User: The target, bacterial SsrA-binding protein, begins with an exposed methionine at the edge of a sheet. How does an antibody Fv meet that site?

Target: MNVYAENKKALHEFEVQETLEAGIELLGIEVKSVRSHKISLVGSYIFPRHGEVWLVGATIAPYQPNNTPKDYEQTRERKILLRKQEIQYLIGKFSTKGLTLLPLRVYNKNNRIKLLIAVARKFKKHDKRERMKERETHRTVERTLKEI

Starting Fv: VH: EVQLQQSGPELVQPGASVKISCKTSGYNFKYLVMHWVKQSHGKSLEWIGGIDIFTGEISYKQSFKDKATLTVDKSSSTAYMELNSLTSEDSAVYYCATFFFAYWGQGTLVTVSA VL: DILLTQSPAILSVSPGERVSFSCRASQSVDHVLHWFQQRINGSPRLLIEYTSKLESGIPSRFSGSGSGTDFTLTINSVESEDIADYYCQQGSSDTPTFGSGTKLEIK

Structure prediction before any mutation:
């Protein structure tokens, strides 16, 4: 199977309103790790910073620990590869009260490692229902994946 | 809470086909990867294949490539596995599972009569 | 395919005893090794993912360790509800495989 990681708690705890497909800026040594399913999205989230969007808290274990630089950090922040317009869109959604940005899955598409990002709302009885008076149309944005 | 509800037991004749259903509730079906697993009596679990419902991509273990066919019906949140040309070697319990086997259906017993 | 060999095939212990289950892989699976419990007439139940991460709702008496090709599931103090078959499963390749299983019996 060409799905390397899934965020099961994110999908259990949140209502997904919208998704975007993105790339991840990976180190060469991380590409092999990801394709060997050595990536975890547990506790991870998406965070905008200084005009870019970052995957924070994801763990990528070394493919060959003895051949990995000593200063490699498994939980290092990783830049998400999106079109400029998509970045601006996500920044706007991040600034919206009650919404959060989450990674849903890491997978292979056409021999490229991709990240599916959700714009989601954690379930809360009153506040969630008021903001969800009319549901937004669910969509997927297709993009060319950039390899590292 | 994610639940996977499978169709009931099947007693079938050799050479026939059977279609097992796996209905998902408590979760957003379109983002799942649904796996199927065979467990013969007194034997270990054997992965048959999986369908990525989001991308539509289907993968089979080589030994099941000509035996099993995986499909989905998104409108009913139901995944299906069809087994063709049944023999006594196909008698087993069949499971659906999702989230890298974190959630399992209750199993479907298929018995192929001699 | 990556072969997972579990030993012994059967463990028979008294309540309260510590028990360990062994799983060996035919090639390195790094940390991508998971453990399942299957009670009689039940579906498999995920206990531990990625070698040592305890699944939510699983009692703390369960733990896992190992890396590469050698992995261990441990129950610190066995209880009667732990009567089951136990399987390891590797997810490091695109073709997941399961171990041969170990049956736990309680005297």
């Amino acid at each position: 199977m060409n799905v390397y990681a899934e965020n099961k708690k994110a999908l259990h705890e949140f209502e997904v309103q919208e998704t975007l497909e993105a790339g991840i800026e990976l180190l060469g040594i991380e590409v092999k790790s990801v394709r060997s399913h050595k990536i975890s999205l547990v506790g991870s989230y998406i965070f905008p910073r200084h005009g870019e969007v970052w995957l924070v808290g994801a763990t990528i274990a070394p493919y060959q620990p003895n051949n990995t630089p000593k200063d490699y950090e498994q939980t290092r922040e990783r830049k998400i590869l999106l079109r400029k317009q998509e970045i601006q869109y996500l920044i706007g959604k991040f600034s919206t009260k009650g919404l959060t940005l989450l990674p849903l899955r890491v997978y292979n598409k056409n021999n490229r490692i991709k990240l599916l990002i959700a714009v989601a709302r954690k379930f809360k009885k009153h506040d969630k229902r008021e903001r969800m008076k009319e549901r937004e149309t669910h969509r997927t944005v297709e993009r060319t994946l950039k390899e590292i | 809470e994610v639940q996977l509800q499978q169709s009931g037991p099947e007693l079938v004749q050799p050479g026939a086909s059977v279609k097992i259903s796996c209905k998902t509730s408590g979760y957003n079906f379109k983002y799942l990867v649904m796996h199927w697993v065979k467990q013969s009596h007194g034997k270990s679990l054997e992965w048959i294949g999986g369908i990525d419902i989001f991308t539509g991509e289907i993968s089979y273990k080589q030994s099941f490539k000509d035996k099993a066919t995986l499909t989905v019906d998104k409108s009913s949140s139901t995944a299906y596995m069809e087994l063709n040309s049944l023999t006594s070697e196909d008698s087993a319990v069949y499971y659906c599972a999702t989230f890298f086997f974190a959630y399992w259906g209750q199993g479907t017993l298929v018995t192929v009569s001699a | 395919d990556i072969l997972l060999t579990q030993s012994p095939a059967i463990l028979s212990v008294s309540p309260g005893e510590r028990v360990s289950f062994s799983c060996r892989a035919s090639q390195s699976v790094d940390h991508v090794l998971h453990w399942f419990q299957q009670r009689i007439n039940g579906s498999p139940r995920l206990l531990i993912e990625y070698t040592s991460k305890l699944e939510s709702g699983i009692p703390s008496r369960f733990s896992g360790s190992g890396s590469g090709t050698d992995f261990t599931l441990t129950i610190n103090s066995v209880e009667s509800e732990d009567i089951a078959d136990y399987y390891c499963q590797q997810g490091s390749s695109d073709t997941p495989t399961f171990g041969s299983g170990t049956k736990l019996e309680i005297k």

Expert: Heavy H35 and W47 rest against that methionine, M1, and light D94 bonds to its backbone. Nearby, the heavy loops cover V3, L11 and L116, while the light chain reaches H37 and K38. Numbering is sequential along each chain, and residues without a heavy or light label are the target's. Every structure and outcome here is a computed prediction, not a laboratory measurement.

User: After heavy E57D+F99L, does binding go down?

Expert: No, predicted binding goes up, and this becomes the running best. In CDR-H2, the shorter heavy D57 gives up a hydrogen bond to N2 and only grazes it. In CDR-H3, heavy L99 keeps K8 and L11 but leaves E6. The pose shifts, bringing the heavy V2 backbone into a bond with H12. Smaller side chains may allow better seating, but neither replacement can be credited alone.

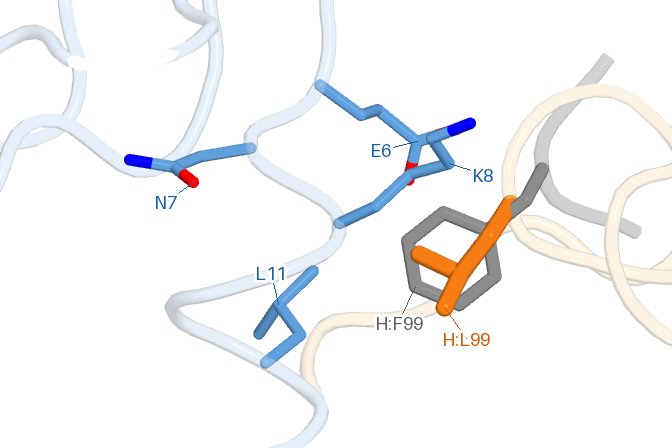
Heavy F99L near E6, K8 and L11, with the old side chain gray, the new one orange and target residues blue. These views use one predicted model apiece and draw its polar contacts as dashes; the text counts only contacts that most of the models share.

User: Is light S92L enhancing, neutral or detrimental?

Expert: Detrimental, by the prediction. The CDR-L3 serine only brushes S36 and H37. Leucine settles against S36, but nearby light D94 loses its bonds to M1 and H37. The added bulk probably displaces the loop, trading two polar links for a greasy contact.

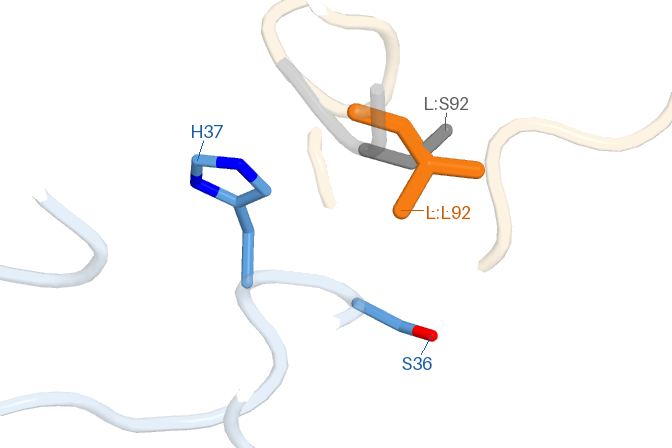
Light S92L beside S36 and H37.

User: Does heavy F54V+S59Y+F100E bind more tightly than the running best?

Expert: Yes, more tightly in the model, so all three carry forward. Heavy V54 keeps L116 but releases R105, and heavy Y59 touches M1 as the serine did. Heavy F100 lay along V3 through E6, whereas glutamate keeps only V3 and brings its charge near E6. Those changes hardly explain a gain. The shifted pose may, since heavy Y31 now bonds to the Q17 backbone and heavy V33 reaches M1.

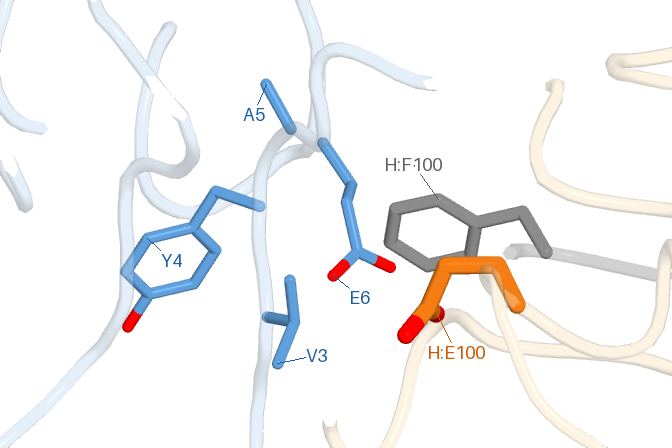
Heavy F100E beside V3, Y4, A5 and E6.

User: Does heavy L32W improve binding, or is it a liability?

Expert: It is a large predicted liability. This CDR-H1 leucine scarcely reaches L11 and R105. Tryptophan presses against E6, while heavy N28 loses its hold on V16 and heavy Y27 leaves F123. The big ring probably disturbs the rest of its loop.

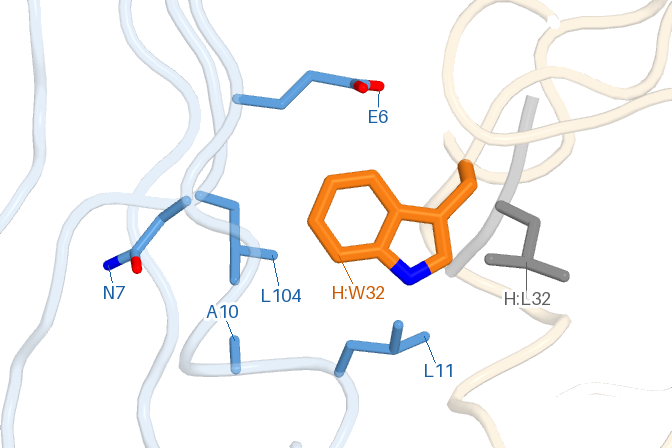
Heavy L32W near E6, L11 and L104, with the old binder laid onto the new pose.

User: Is heavy D52F likely to harm binding?

Expert: No, it is predicted to help, and it joins the running best. The CDR-H2 aspartate formed a salt bridge with R105. Phenylalanine instead lies against M1, V3, R105 and Y107, and heavy Q3 gains a hydrogen bond to R139. Covering this largely nonpolar patch with a ring seems worth more than the charge pair.

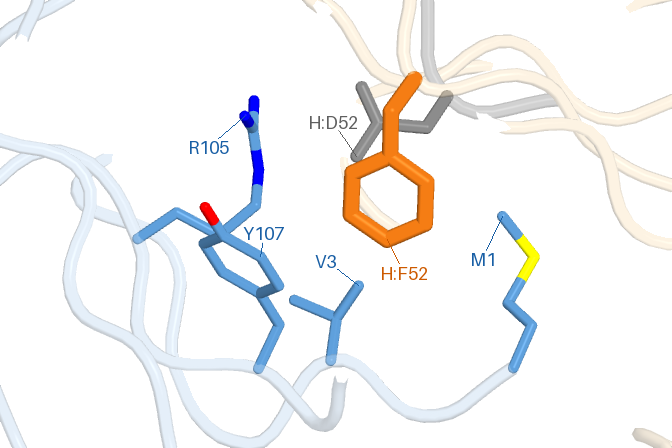
Heavy D52F among M1, V3, R105 and Y107.

User: Would swapping the running best for heavy Y27R+Y59M improve our hit?

Expert: No, the prediction is a setback. Heavy R27 forms salt bridges with E15 and D127 but loses the tyrosine's contact with F123. Heavy M59 still touches M1, while heavy F52 slips off R105. The new charge pairs apparently fail to offset the lost packing, though either replacement could be responsible.

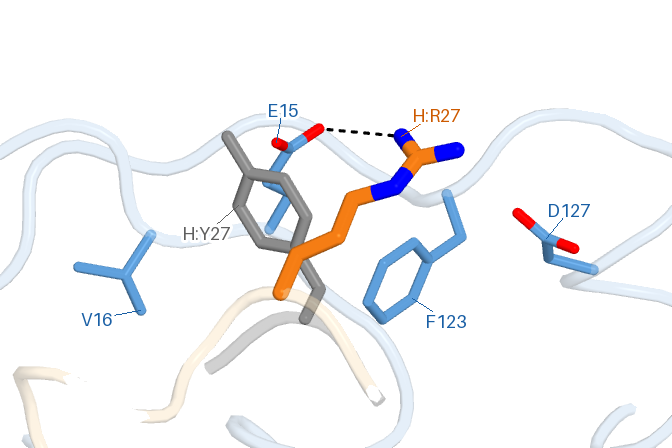
Heavy Y27R near E15, F123 and D127.

User: Does binding drop after light Y50W?

Expert: Yes, predicted binding drops sharply. The CDR-L2 tyrosine both leans on H37 and hydrogen-bonds to it, and tryptophan keeps only the packing. The pose moves, breaking the backbone bond from heavy L99 to K8 and separating heavy Y103 from H12. Extra bulk may compound the loss of the hydroxyl.

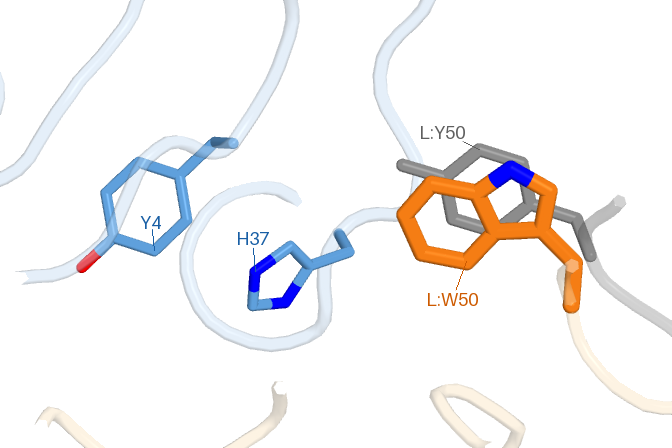
Light Y50W beside Y4 and H37.

User: How would you classify heavy N28M+Y31E plus light Y50T?

Expert: As detrimental to modelled affinity. Heavy N28 bonds to the backbone at L11, F14 and V16, which methionine's side chain cannot do, and it just rests on L11 and H12. Heavy E31 gives up T19 and Q17 while gaining L11 and a bond to H138. Light T50 no longer holds H37. With three changes and a shifted pose, the cost cannot be apportioned.

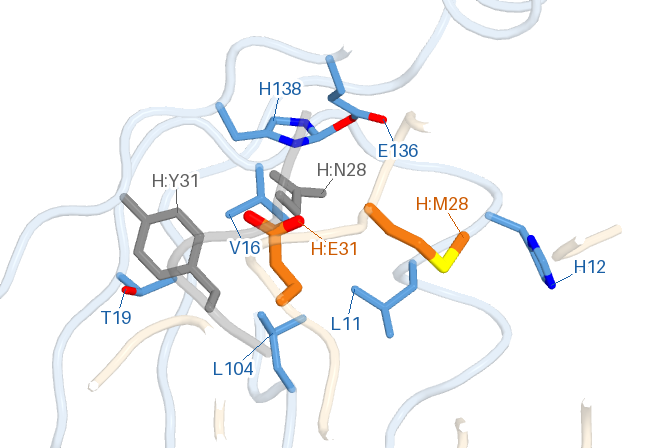
Heavy Y31E and N28M near L11, H12, V16, T19 and H138.

User: Does heavy L32I+F52L bind more tightly than the running best?

Expert: No, far less tightly in the prediction. Heavy I32 stays as marginal to the interface as leucine was. Heavy L52 keeps M1, R105 and Y107 but misses V3, and heavy H35 and W47 both lose M1. Leucine may underfill the patch, although the branched isoleucine could also unsettle CDR-H1.

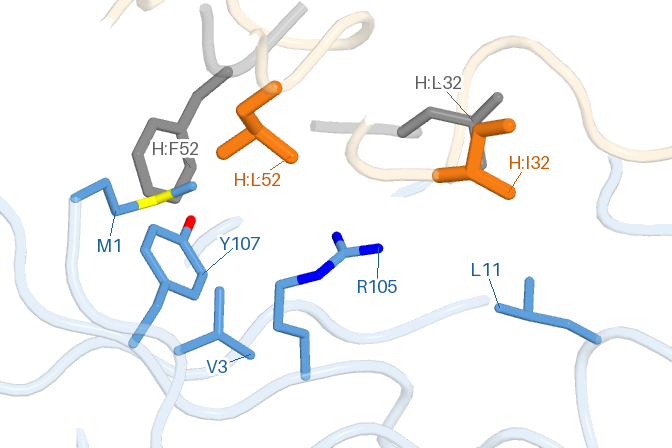
Heavy F52L and L32I near M1, V3, L11, R105 and Y107.

User: Is heavy F52W plus light G91D an improvement or a liability?

Expert: A severe predicted liability. The model cannot place this variant reliably, so there are no new contacts to read. Tryptophan could overfill the patch at M1 and V3, or aspartate could crowd the spot where the light G91 backbone bonds to H37. Both ideas are conjecture.

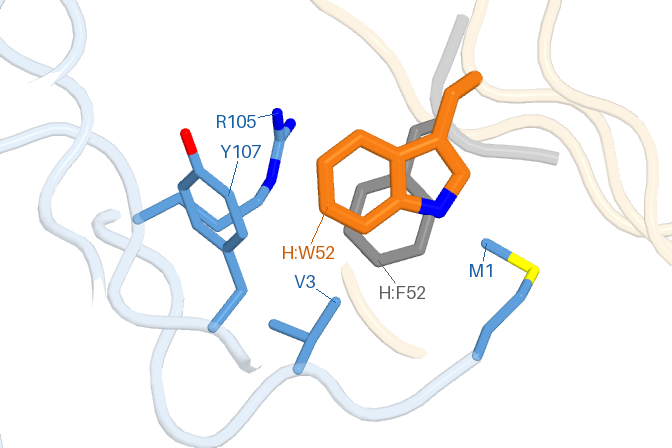
Heavy F52W with M1, V3, R105 and Y107.

User: Is light D94Y likely to be harmful?

Expert: Yes, it is predicted to be very harmful. Tyrosine keeps both the backbone bond and the packing with M1, so local contacts do not explain the result. The losses lie elsewhere, including the bonds from light D30 to Y63 and from heavy L99 to K8.

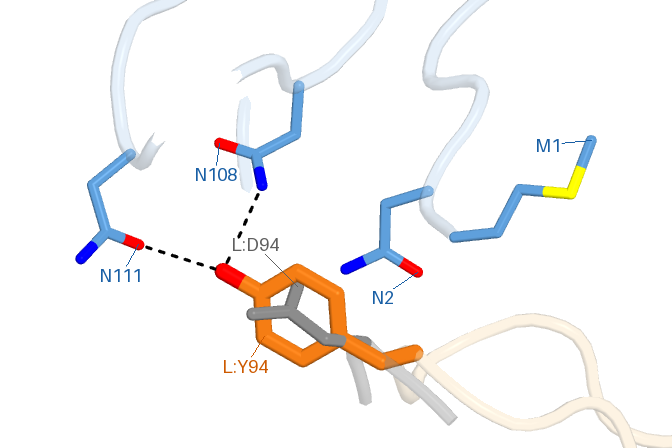
Light D94Y near M1, N2 and N108.

User: Would heavy N28L+Y31I+L99F give us a better hit?

Expert: No, it is a lateral change in the model, and the running best stays. Heavy L28 loses the asparagine's backbone bonds but keeps L11. Heavy I31 drops T19 and Q17, retains V16 and its backbone bond to R105, and adds L11. Heavy F99 trades E6 and a bond to K8 for L11 too. Nonpolar packing around L11 may compensate for the missing hydrogen bonds.

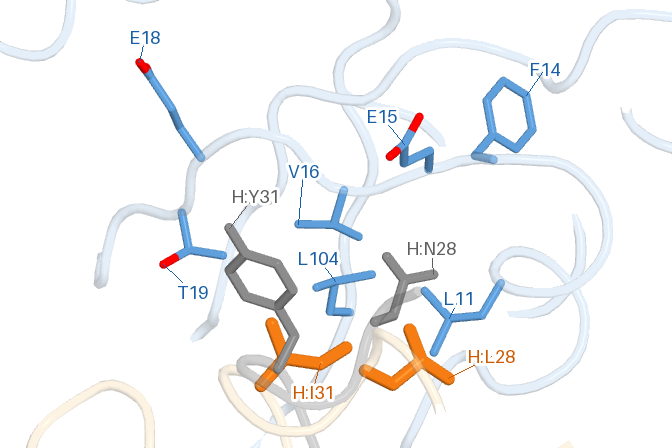
Heavy Y31I and N28L near L11, F14, V16 and T19.

User: After heavy Y31D+L32Y, does binding go down?

Expert: Yes, predicted binding falls steeply, and no dependable pose emerges. A short, charged aspartate seems a poor substitute for the ring covering V16 and T19. Tyrosine at heavy 32 may also crowd the loop, as tryptophan appeared to, but neither explanation can be checked against contacts.

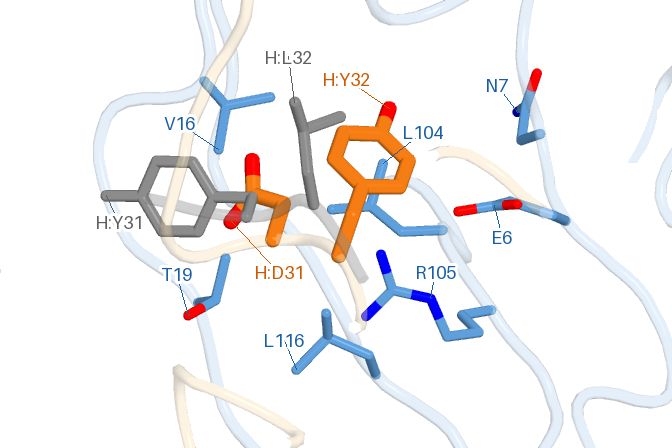
Heavy Y31D and L32Y with E6, V16, T19 and R105.

User: Is heavy N28A+F52M plus light G91T enhancing, neutral or detrimental?

Expert: Strongly detrimental, as computed. Heavy A28 loses steady contact with the target, and heavy M52 keeps M1 and Y107 but misses V3 and R105. Light T91 preserves the backbone bond to H37. Heavy E100 gains a salt bridge with K8, which apparently cannot make up for two thinned contact patches.

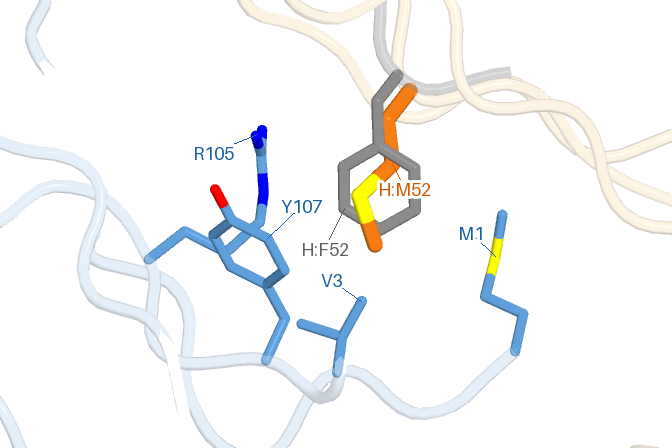
Heavy F52M among M1, V3, R105 and Y107.

User: Does heavy F52I bind more tightly than the running best?

Expert: No, it is expected to bind far less tightly. Of phenylalanine's four partners, isoleucine keeps only V3, and heavy Y31 loses its bond to Q17. As a lone replacement, this round is good evidence that being hydrophobic is not enough here. The ring's breadth probably matters.

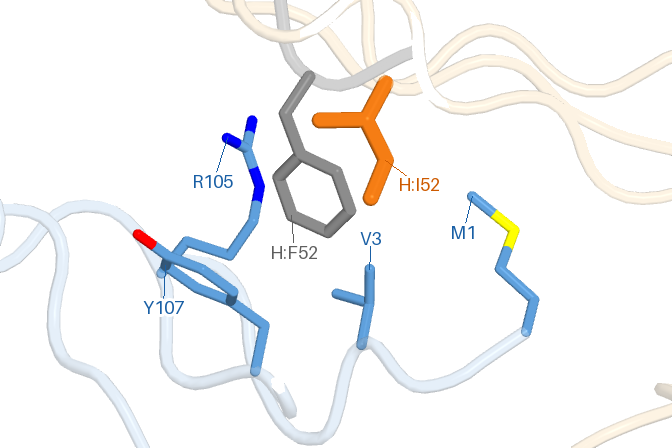
Heavy F52I among M1, V3, R105 and Y107.

User: Does heavy Y31H+L32I+Y59F improve binding, or is it a liability?

Expert: It is a major liability in the prediction. Heavy H31 keeps V16 and T19 but loses the Q17 bond, heavy I32 only skims R105, and heavy F59 still meets M1. The pose shifts, and the light chain loses hydrogen bonds to H37 and Y63. Heavy L32I also appeared in an earlier steep decline, which makes it suspect, though it is never tested alone.

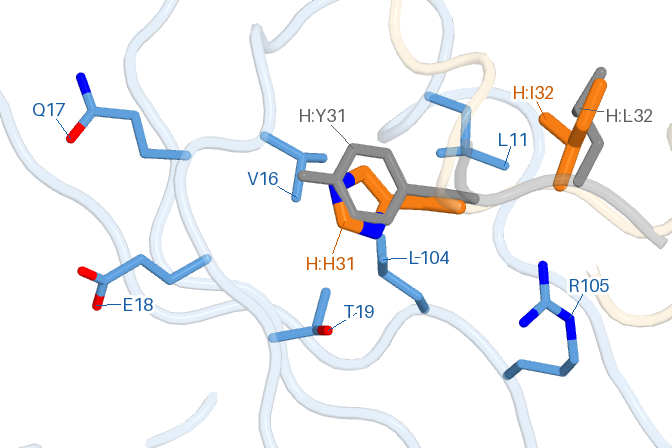
Heavy Y31H and L32I near L11, V16, Q17, T19 and R105.

User: Which design is best overall?

Expert: The one from the fifth round, carrying heavy D52F+F54V+E57D+S59Y+F99L+F100E with the light chain unchanged. Its interface is modelled with confidence, and its predicted binding is far better than the start's.

Final Fv: VH: EVQLQQSGPELVQPGASVKISCKTSGYNFKYLVMHWVKQSHGKSLEWIGGIFIVTGDIYYKQSFKDKATLTVDKSSSTAYMELNSLTSEDSAVYYCATLEFAYWGQGTLVTVSA VL: DILLTQSPAILSVSPGERVSFSCRASQSVDHVLHWFQQRINGSPRLLIEYTSKLESGIPSRFSGSGSGTDFTLTINSVESEDIADYYCQQGSSDTPTFGSGTKLEIK

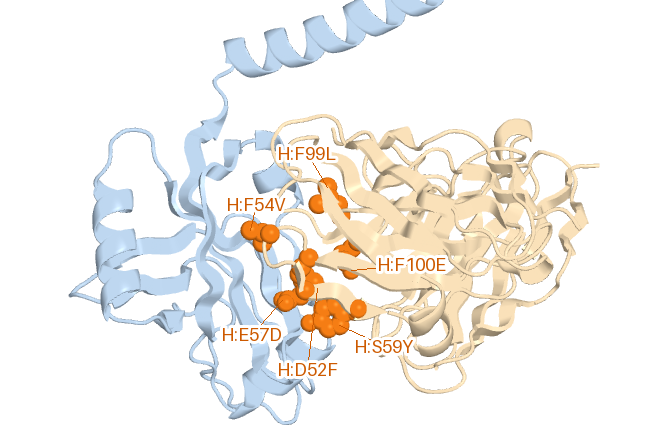
The whole final complex, with the target pale blue, the binder pale orange and side chains that differ from the start as orange spheres.

User: What does this target want from a binder?

Expert: The predictions favor phenylalanine at heavy 52, spanning M1, V3, R105 and Y107, with heavy V33, H35, W47 and Y59 gathered around M1. Every variant that replaces this ring fares far worse, although only isoleucine is tested alone.

Along L11 to T19, they favor heavy N28 and Y31, which combine packing with bonds to the target's backbone. Nonpolar substitutes break even in one combination that includes heavy F99. In the best design, heavy L99 and light E49 engage K8, light Y50 offers H37 a ring and a hydroxyl, and light D94 holds M1.

The predictions disfavor bulkier side chains at heavy 32 and light 50, 92 and 94, so heavy L32 and light S92 are best kept despite their sparse contacts. Extra salt bridges do not rescue the variants that gain them. The modelled interface favors well-fitted nonpolar packing that leaves the neighboring hydrogen bonds in place.